# Side-chain swaps in a minibinder against a GrpB family protein

The target is a GrpB family protein from Betaproteobacteria, possibly a single domain of it.

Target sequence: MQTILRRACRDTVRHPLPPGSHTLIEIVPYSTEWPARFAQEAALLRIALAPWLVADIEHIGSTAIPGLSAKPVIDIMAPVQDLDASRTAIAAAVAAGYCHYPYKPEQMHWFCKPSPEVRTHHLHLVPLNSALWHDRLAFRDALRGNSQLARDYENLKLSLAARHPEDREAYTEAKSPFIASVLQAQRAG

Starting binder: MKKSEREKLLELAIELQKKYGIDEEYSEEIEEMNSEELLYFILAAFIVYEGNGEEKAYKELLKR

Predicted starting complex, target first:
Amino acid sequence: MQTILRRACRDTVRHPLPPGSHTLIEIVPYSTEWPARFAQEAALLRIALAPWLVADIEHIGSTAIPGLSAKPVIDIMAPVQDLDASRTAIAAAVAAGYCHYPYKPEQMHWFCKPSPEVRTHHLHLVPLNSALWHDRLAFRDALRGNSQLARDYENLKLSLAARHPEDREAYTEAKSPFIASVLQAQRAG
Amino acid sequence: MKKSEREKLLELAIELQKKYGIDEEYSEEIEEMNSEELLYFILAAFIVYEGNGEEKAYKELLKR
Repeated sequence: MQTILRRACRDTVRHPLPPGSHTLIEIVPYSTEWPARFAQEAALLRIALAPWLVADIEHIGSTAIPGLSAKPVIDIMAPVQDLDASRTAIAAAVAAGYCHYPYKPEQMHWFCKPSPEVRTHHLHLVPLNSALWHDRLAFRDALRGNSQLARDYENLKLSLAARHPEDREAYTEAKSPFIASVLQAQRAG
Repeated sequence: MKKSEREKLLELAIELQKKYGIDEEYSEEIEEMNSEELLYFILAAFIVYEGNGEEKAYKELLKR
């Protein structure tokens, strides 16, 4: 296995961290503007990525869950055939204003906009019907359909942001057990 | 010497890459695009850097 980021992301651990991982984590109340911001960006991406898209672009992550406090970053998941067939889409996403970083490159092409330090959007090019595709939608849908689960996640995120205010990796890692338990319950049910 | 439609689209895509400062590290991906991919790359670049009308982007492309 190749490692770009020295020992912090060695083989048996995480992929290399995207730039901007040490910026301040701010959780804000849900904004009713977030669906409109997704729709506006998705309209641009439907044009920019048209040759590579194999299904509808999806709003994912915490901003896709009504009422949920979150980092104000719109997470967008665009379905592609596979990672090899969509490699040229990387240049198209960059032309649409995104910065590319090989974050978890065995699962997705990942981007942020307008920069790693000032993120308003994340773009995820994910193979349609891959495990990642299903997991992202299952998590979103579980929280959309269960207000107590969404509140539990919100409280967890607020607690973690307070304890890891400038450590996005620690924040993200500490959320993983909750996410895994939700996904396991979805598979059982 | 006749240039194919793809070659014309590629030349324009490279021209826009330089004009808008799209990093040269993406030149290999651009050069690997087929005609349809190049067309949409060009449309996206026009929308982002020249204006916000899809119709305006198409009009600019047709001038070529």

All structures and binding effects described here are inferred by computation, not observed in experiments.

## Round 1: E37L+L43I

In the binder's third helix, Glu37 rests against target Pro51 and Trp52, hydrogen-bonding to the latter, while Leu43 grazes target Ile47. The calculation strongly disfavors the pair, and no reliable pose emerges. Leucine cannot make that hydrogen bond, and isoleucine suits helices less well than leucine, so either swap could contribute.

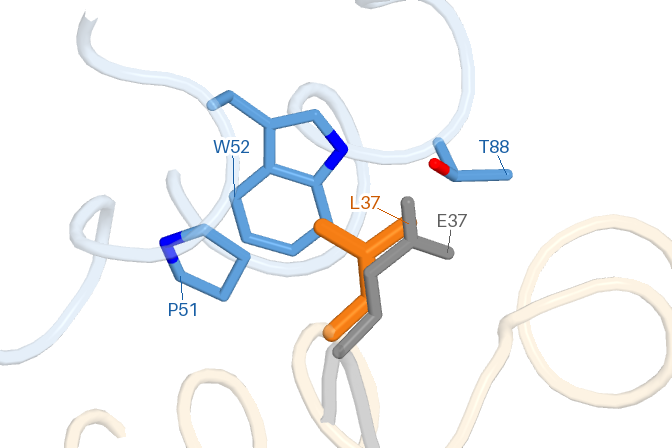
E37L overlaid on the earlier pose near target Pro51, Trp52 and Thr88, with the old side chain gray, the new one orange and target residues blue. Throughout, dashed lines are the polar contacts of just the one model drawn; the description keeps to bonds found in a majority of the models.

## Round 2: F41Y+Y49L

Binder Phe41 covers target Ala91, Ala92 and Ala95, and binder Tyr49 only brushes target Val94 and Ala95. This variant scores far below the starting design and cannot be placed with confidence. Alanine side chains offer a new hydroxyl no partner, though losing Tyr49 might also unsettle the binder's fold.

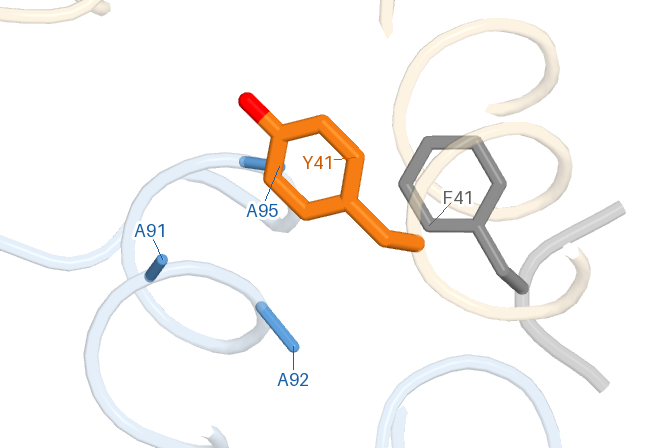
F41Y beside target Ala91, Ala92 and Ala95.

## Round 3: I30V+E36F

Ile30, in the binder's second helix, lightly touches target Ala91, and Glu36, in the third, leans on target Pro51. The result falls far below the start, with no dependable pose. Valine may leave a gap or phenylalanine may crowd the proline; the two effects cannot be separated.

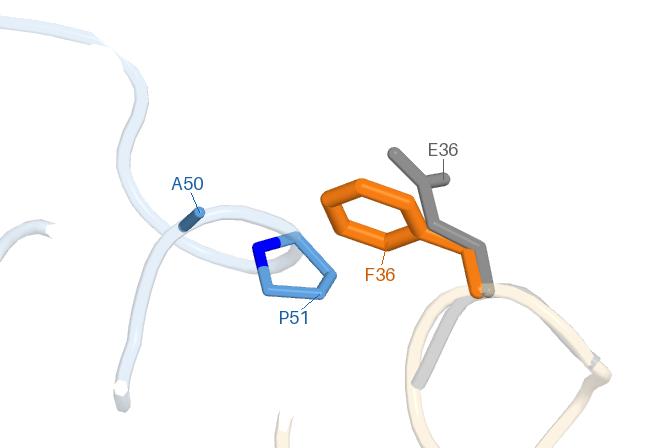
E36F overlaid on the earlier pose near target Ala50 and Pro51.

## Round 4: F46L

Phe46 lies in the binder's third helix and has no consistent contact with the target. Leucine is favored by the calculation, and F46L is carried forward. It makes no steady contact either, so the interface does not explain the gain. Perhaps it fits better within the binder itself.

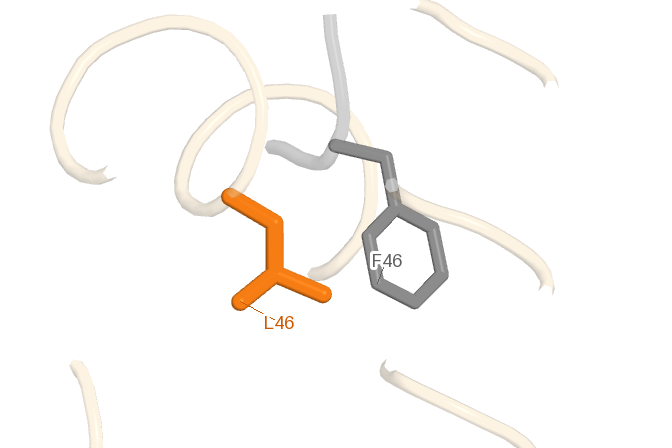
F46L, with no target residue close enough to draw.

## Round 5: I47M

The binder's Ile47 packs against the target's own Ile47. Methionine scores far below the best design so far. It keeps that contact and also reaches target Leu44, so touching more residues is no guarantee of improvement. A compact, branched side chain may fit here better than a flexible one.

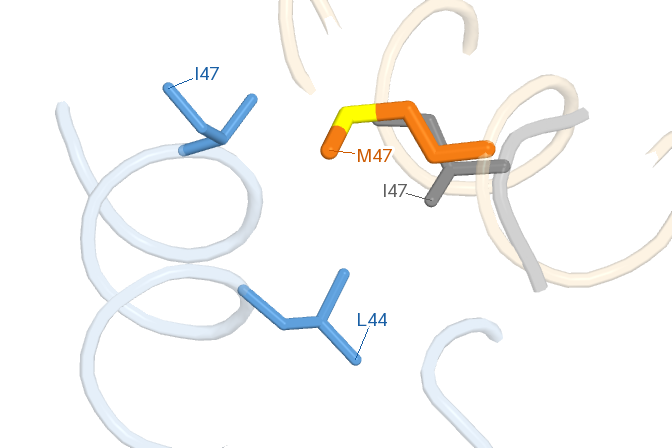
I47M beside target Leu44 and Ile47.

## Round 6: E25R+L43Q

Glu25, in the binder's second helix, has no regular target partner, and Leu43 skims target Ile47. Together the swaps are heavily disfavored. Binder Arg25 lies against target Arg14, bringing like charges together, while Gln43 puts a polar group on the greasy target Ile47. Either could be costly. Binder Tyr26 gains a hydrogen bond to target His100, but binder Glu54 loses touch with target Ile47.

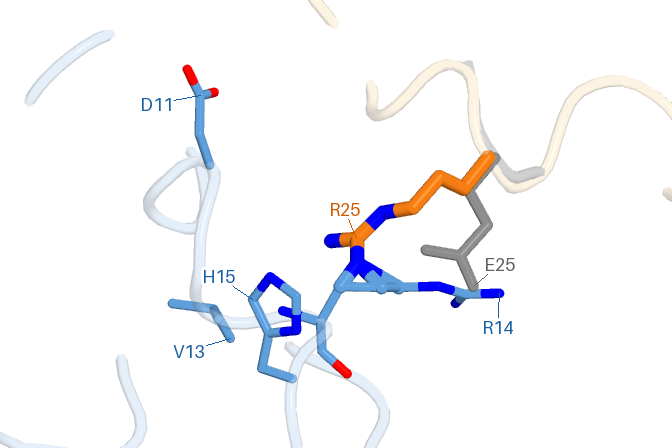
E25R near target Asp11, Val13, Arg14 and His15, with the old binder overlaid on the new pose.

## Round 7: F41A+A44G

Binder Phe41 spans target Ala91, Ala92 and Ala95, and one turn along, Ala44 meets target Ala48. Shrinking both drops the design far below the best so far and leaves its placement uncertain. The swaps remove nonpolar surface, and glycine probably loosens the helix as well.

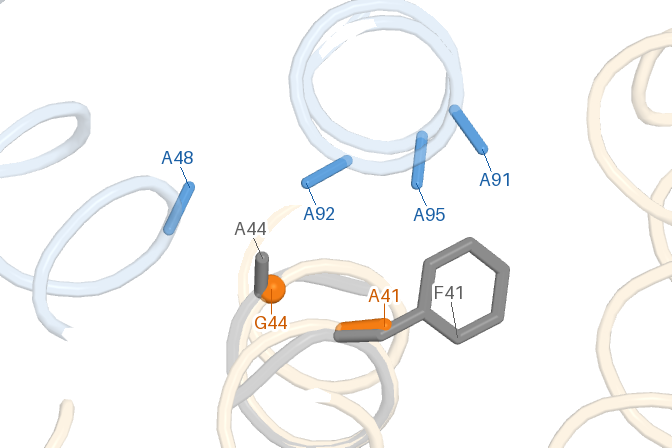
F41A+A44G overlaid on the earlier pose near target Ala48, Ala91, Ala92 and Ala95.

## Round 8: E54R

From the binder's fourth helix, Glu54 touches target Ile47. The calculation disfavors arginine by a wide margin. Arg54 touches the same residue, so the contacts leave this unexplained, although the charge reversal might disturb the binder internally.

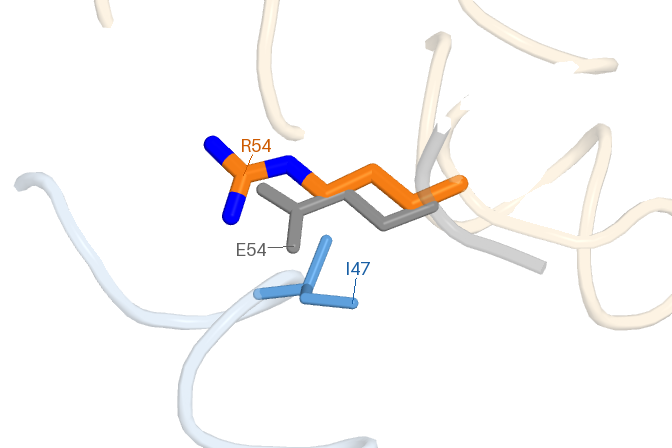
E54R beside target Ile47.

## Round 9: Y26L+E29D

In the binder's second helix, Tyr26 lies across target Ile90, Ala91, Val94 and His100, while Glu29 pairs with target Arg87 and touches Thr88. The variant scores far below the best design so far, without a trustworthy pose. Both replacements are shorter and may fail to reach their partners.

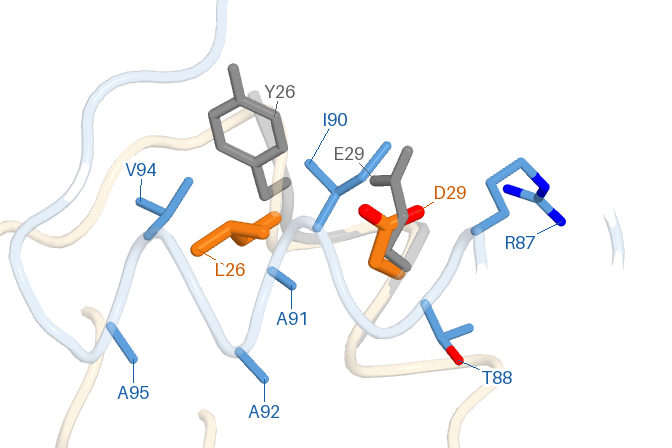
Y26L+E29D overlaid on the earlier pose near target Arg87, Thr88, Ile90, Ala91 and Val94.

## Round 10: Y40H+V48N

Along the binder's third helix, Tyr40 contacts target Ile47, Ala50 and Pro51, and Val48 contacts target Leu44 and Ala96. This pair scores above the best design so far, and both swaps join F46L.

His40 still rests on Ala50 and Pro51 and now hydrogen-bonds to the backbone of target Ile47. Asn48 bonds to the backbone of target Ala95 and touches Ala96. Binder Leu43 also settles onto target Ile47, and binder Ala44 onto Ala95 and Ala96. Even a nonpolar surface offers backbone partners, and smaller residues may allow a closer fit, but this round cannot divide the credit.

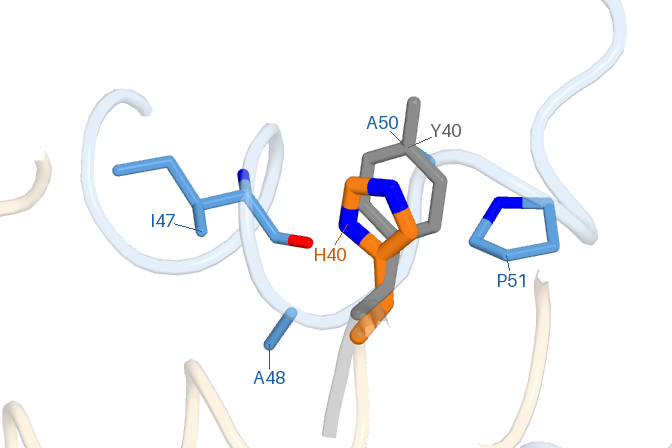
Y40H beside target Ile47, Ala48, Ala50 and Pro51.

## Round 11: E32K+E37K

Binder Glu32 forms a salt bridge with target Arg87, and Glu37 hydrogen-bonds to target Trp52 while touching Pro51. Reversing both charges leaves the design about level with the best so far, and neither swap is kept. Lys32 merely grazes target Thr88, while Lys37 packs on Pro51 and Trp52 without the hydrogen bond. Both polar links appear dispensable, perhaps because water competes for them.

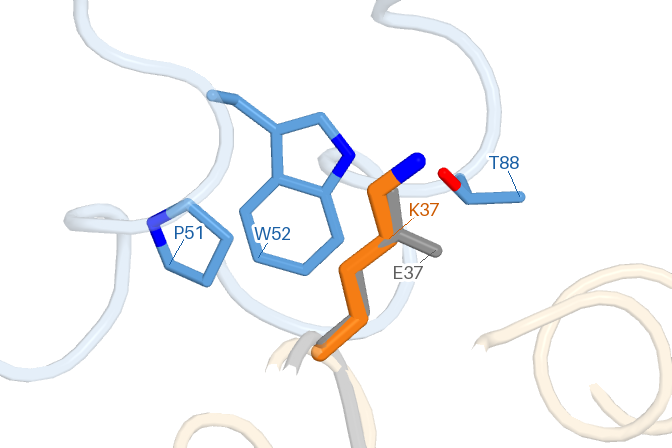
E37K beside target Pro51, Trp52 and Thr88.

## Round 12: N48W

Binder Asn48 bonds to the backbone of target Ala95 and touches Ala96. With tryptophan the calculation shows no clear preference, so asparagine stays. The large ring lies against target Ala96, Gly97 and Lys113, suggesting a roomy edge position.

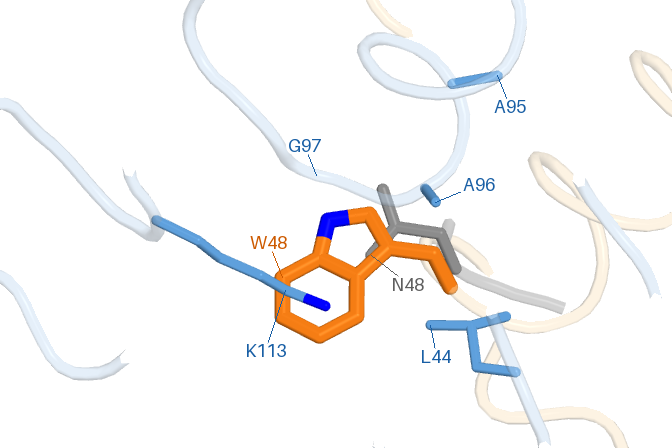
N48W near target Ala95, Ala96, Gly97 and Lys113.

## Round 13: Y26F+E36A

Binder Tyr26 covers target Ile90, Ala91 and Val94, and Glu36 sits against target Pro51. The combination is strongly disfavored, and no convincing pose is found. The missing hydroxyl or the reduced cover on the proline could be responsible. Neither position has been changed alone.

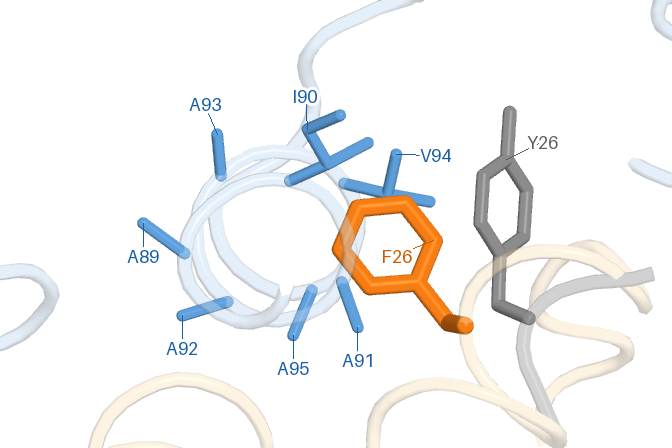
Y26F overlaid on the earlier pose near target Ile90, Ala91, Val94 and Ala95.

## Round 14: N48V

This swap returns binder Asn48, with its hydrogen bond to the target's Ala95 backbone, to the original valine. It scores about even with the best design so far and is not adopted. Val48 packs on target Leu44 and Ala96, while binder Ala44 loses its Ala96 contact. Since undoing V48N changes so little, Y40H probably supplied most of the gain in round 10.

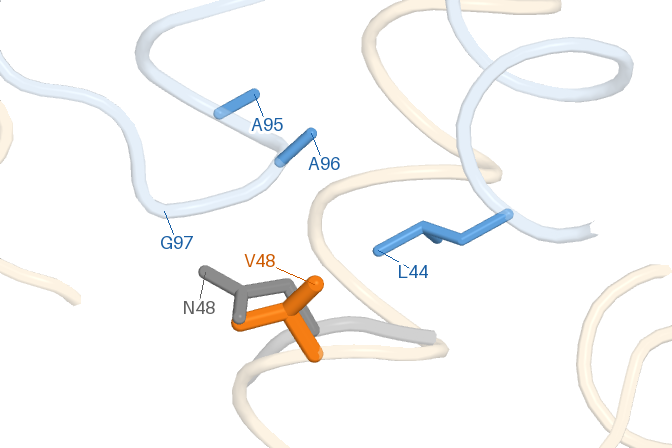
N48V near target Leu44, Ala95, Ala96 and Gly97.

## Round 15: E29N

Binder Glu29 rests against target Arg87 and Thr88. Asparagine is neither favored nor disfavored to any real extent, and glutamate remains. Asn29 hydrogen-bonds to the backbone of target Arg87 and Ala91 and packs on Thr88 and Ala91. Binder Met33 also reaches Ala91, and binder Glu37 bonds to Thr88. The new bonds may only repay the cost of displacing water.

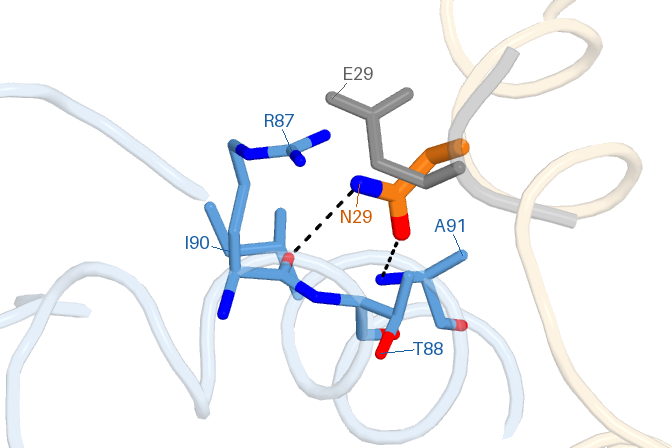
E29N beside target Arg87, Thr88, Ile90 and Ala91.

## Round 16: A44F

Binder Ala44 nestles among target Ala48, Ala95 and Ala96, where two target helices meet. Phenylalanine scores far below the best design so far, and the complex can no longer be modelled confidently. A space that fits a methyl group probably cannot hold a ring.

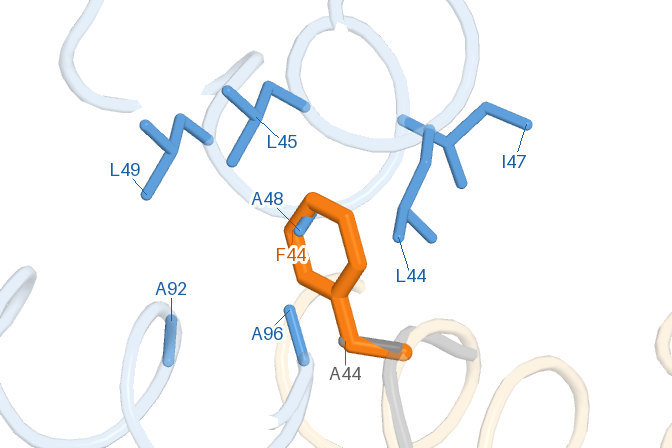
A44F overlaid on the earlier pose near target Leu44, Ile47, Ala48, Ala92 and Ala96.

## Round 17: E37L+L43F

Binder Glu37 packs on target Pro51 and Trp52 and hydrogen-bonds to the latter, while Leu43 contacts target Ile47. The calculation disfavors this pair, though less severely than the pair in round 1. Both new residues keep the packing partners, but the hydrogen bond disappears and binder His40 loses contact with target Ala50. Round 11 tolerated losing that bond, so leucine's shape or the bulk of Phe43 seems a likelier cause.

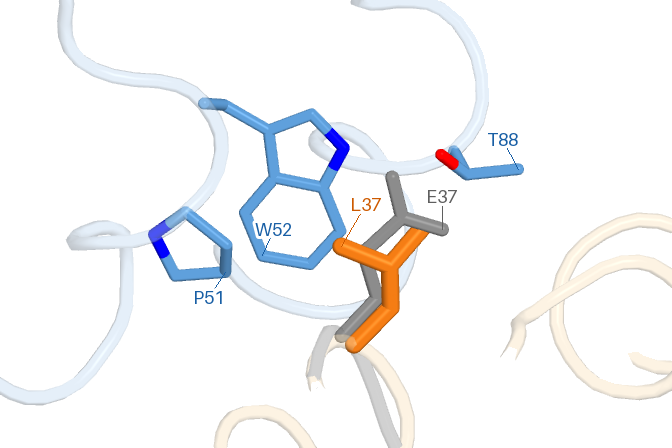
E37L beside target Pro51, Trp52 and Thr88.

## What this target wants from a binder

The best design overall comes from round 10 and carries Y40H+F46L+V48N. It scores far above the start, with a confidently predicted interface.

Final binder: MKKSEREKLLELAIELQKKYGIDEEYSEEIEEMNSEELLHFILAALINYEGNGEEKAYKELLKR

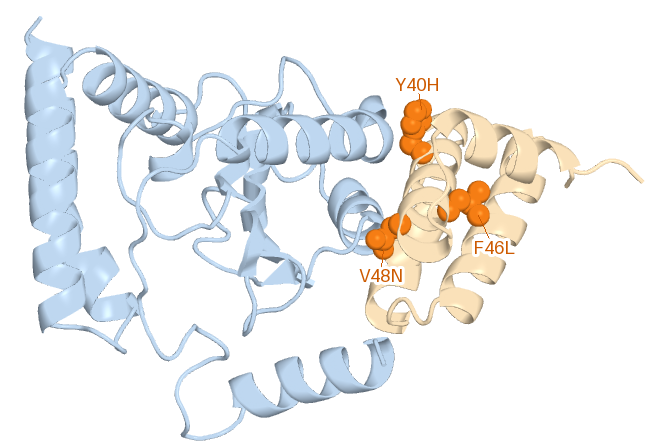
The final complex, with the target pale blue, the binder pale orange and side chains that differ from the start as orange spheres.

The predictions favor a close fit to a mostly nonpolar, alanine-rich helical surface. The binder's third helix carries much of the interface, with Phe41 over target Ala91 and Ala95, a small Ala44 between the target helices, and Leu43 and Ile47 against target Ile47. At binder position 40, they favor histidine, which can both pack on target Pro51 and bond to the backbone. Away from the interface, leucine is preferred to phenylalanine at 46.

Binder Tyr26, lying over target Ile90, Ala91 and Val94, and Glu36, against Pro51, are worth retaining, though the evidence for them, as for Phe41 and Leu43, comes from paired swaps. There is more freedom elsewhere: binder position 48 accepts asparagine, valine or tryptophan, 29 accepts asparagine, and 32 and 37 accept lysine together.

The calculations argue against bulk at binder position 44, methionine at 47 and arginine at 54, and more tentatively against a positive charge beside target Arg14. Extra contacts or hydrogen bonds alone are no assurance of stronger predicted binding.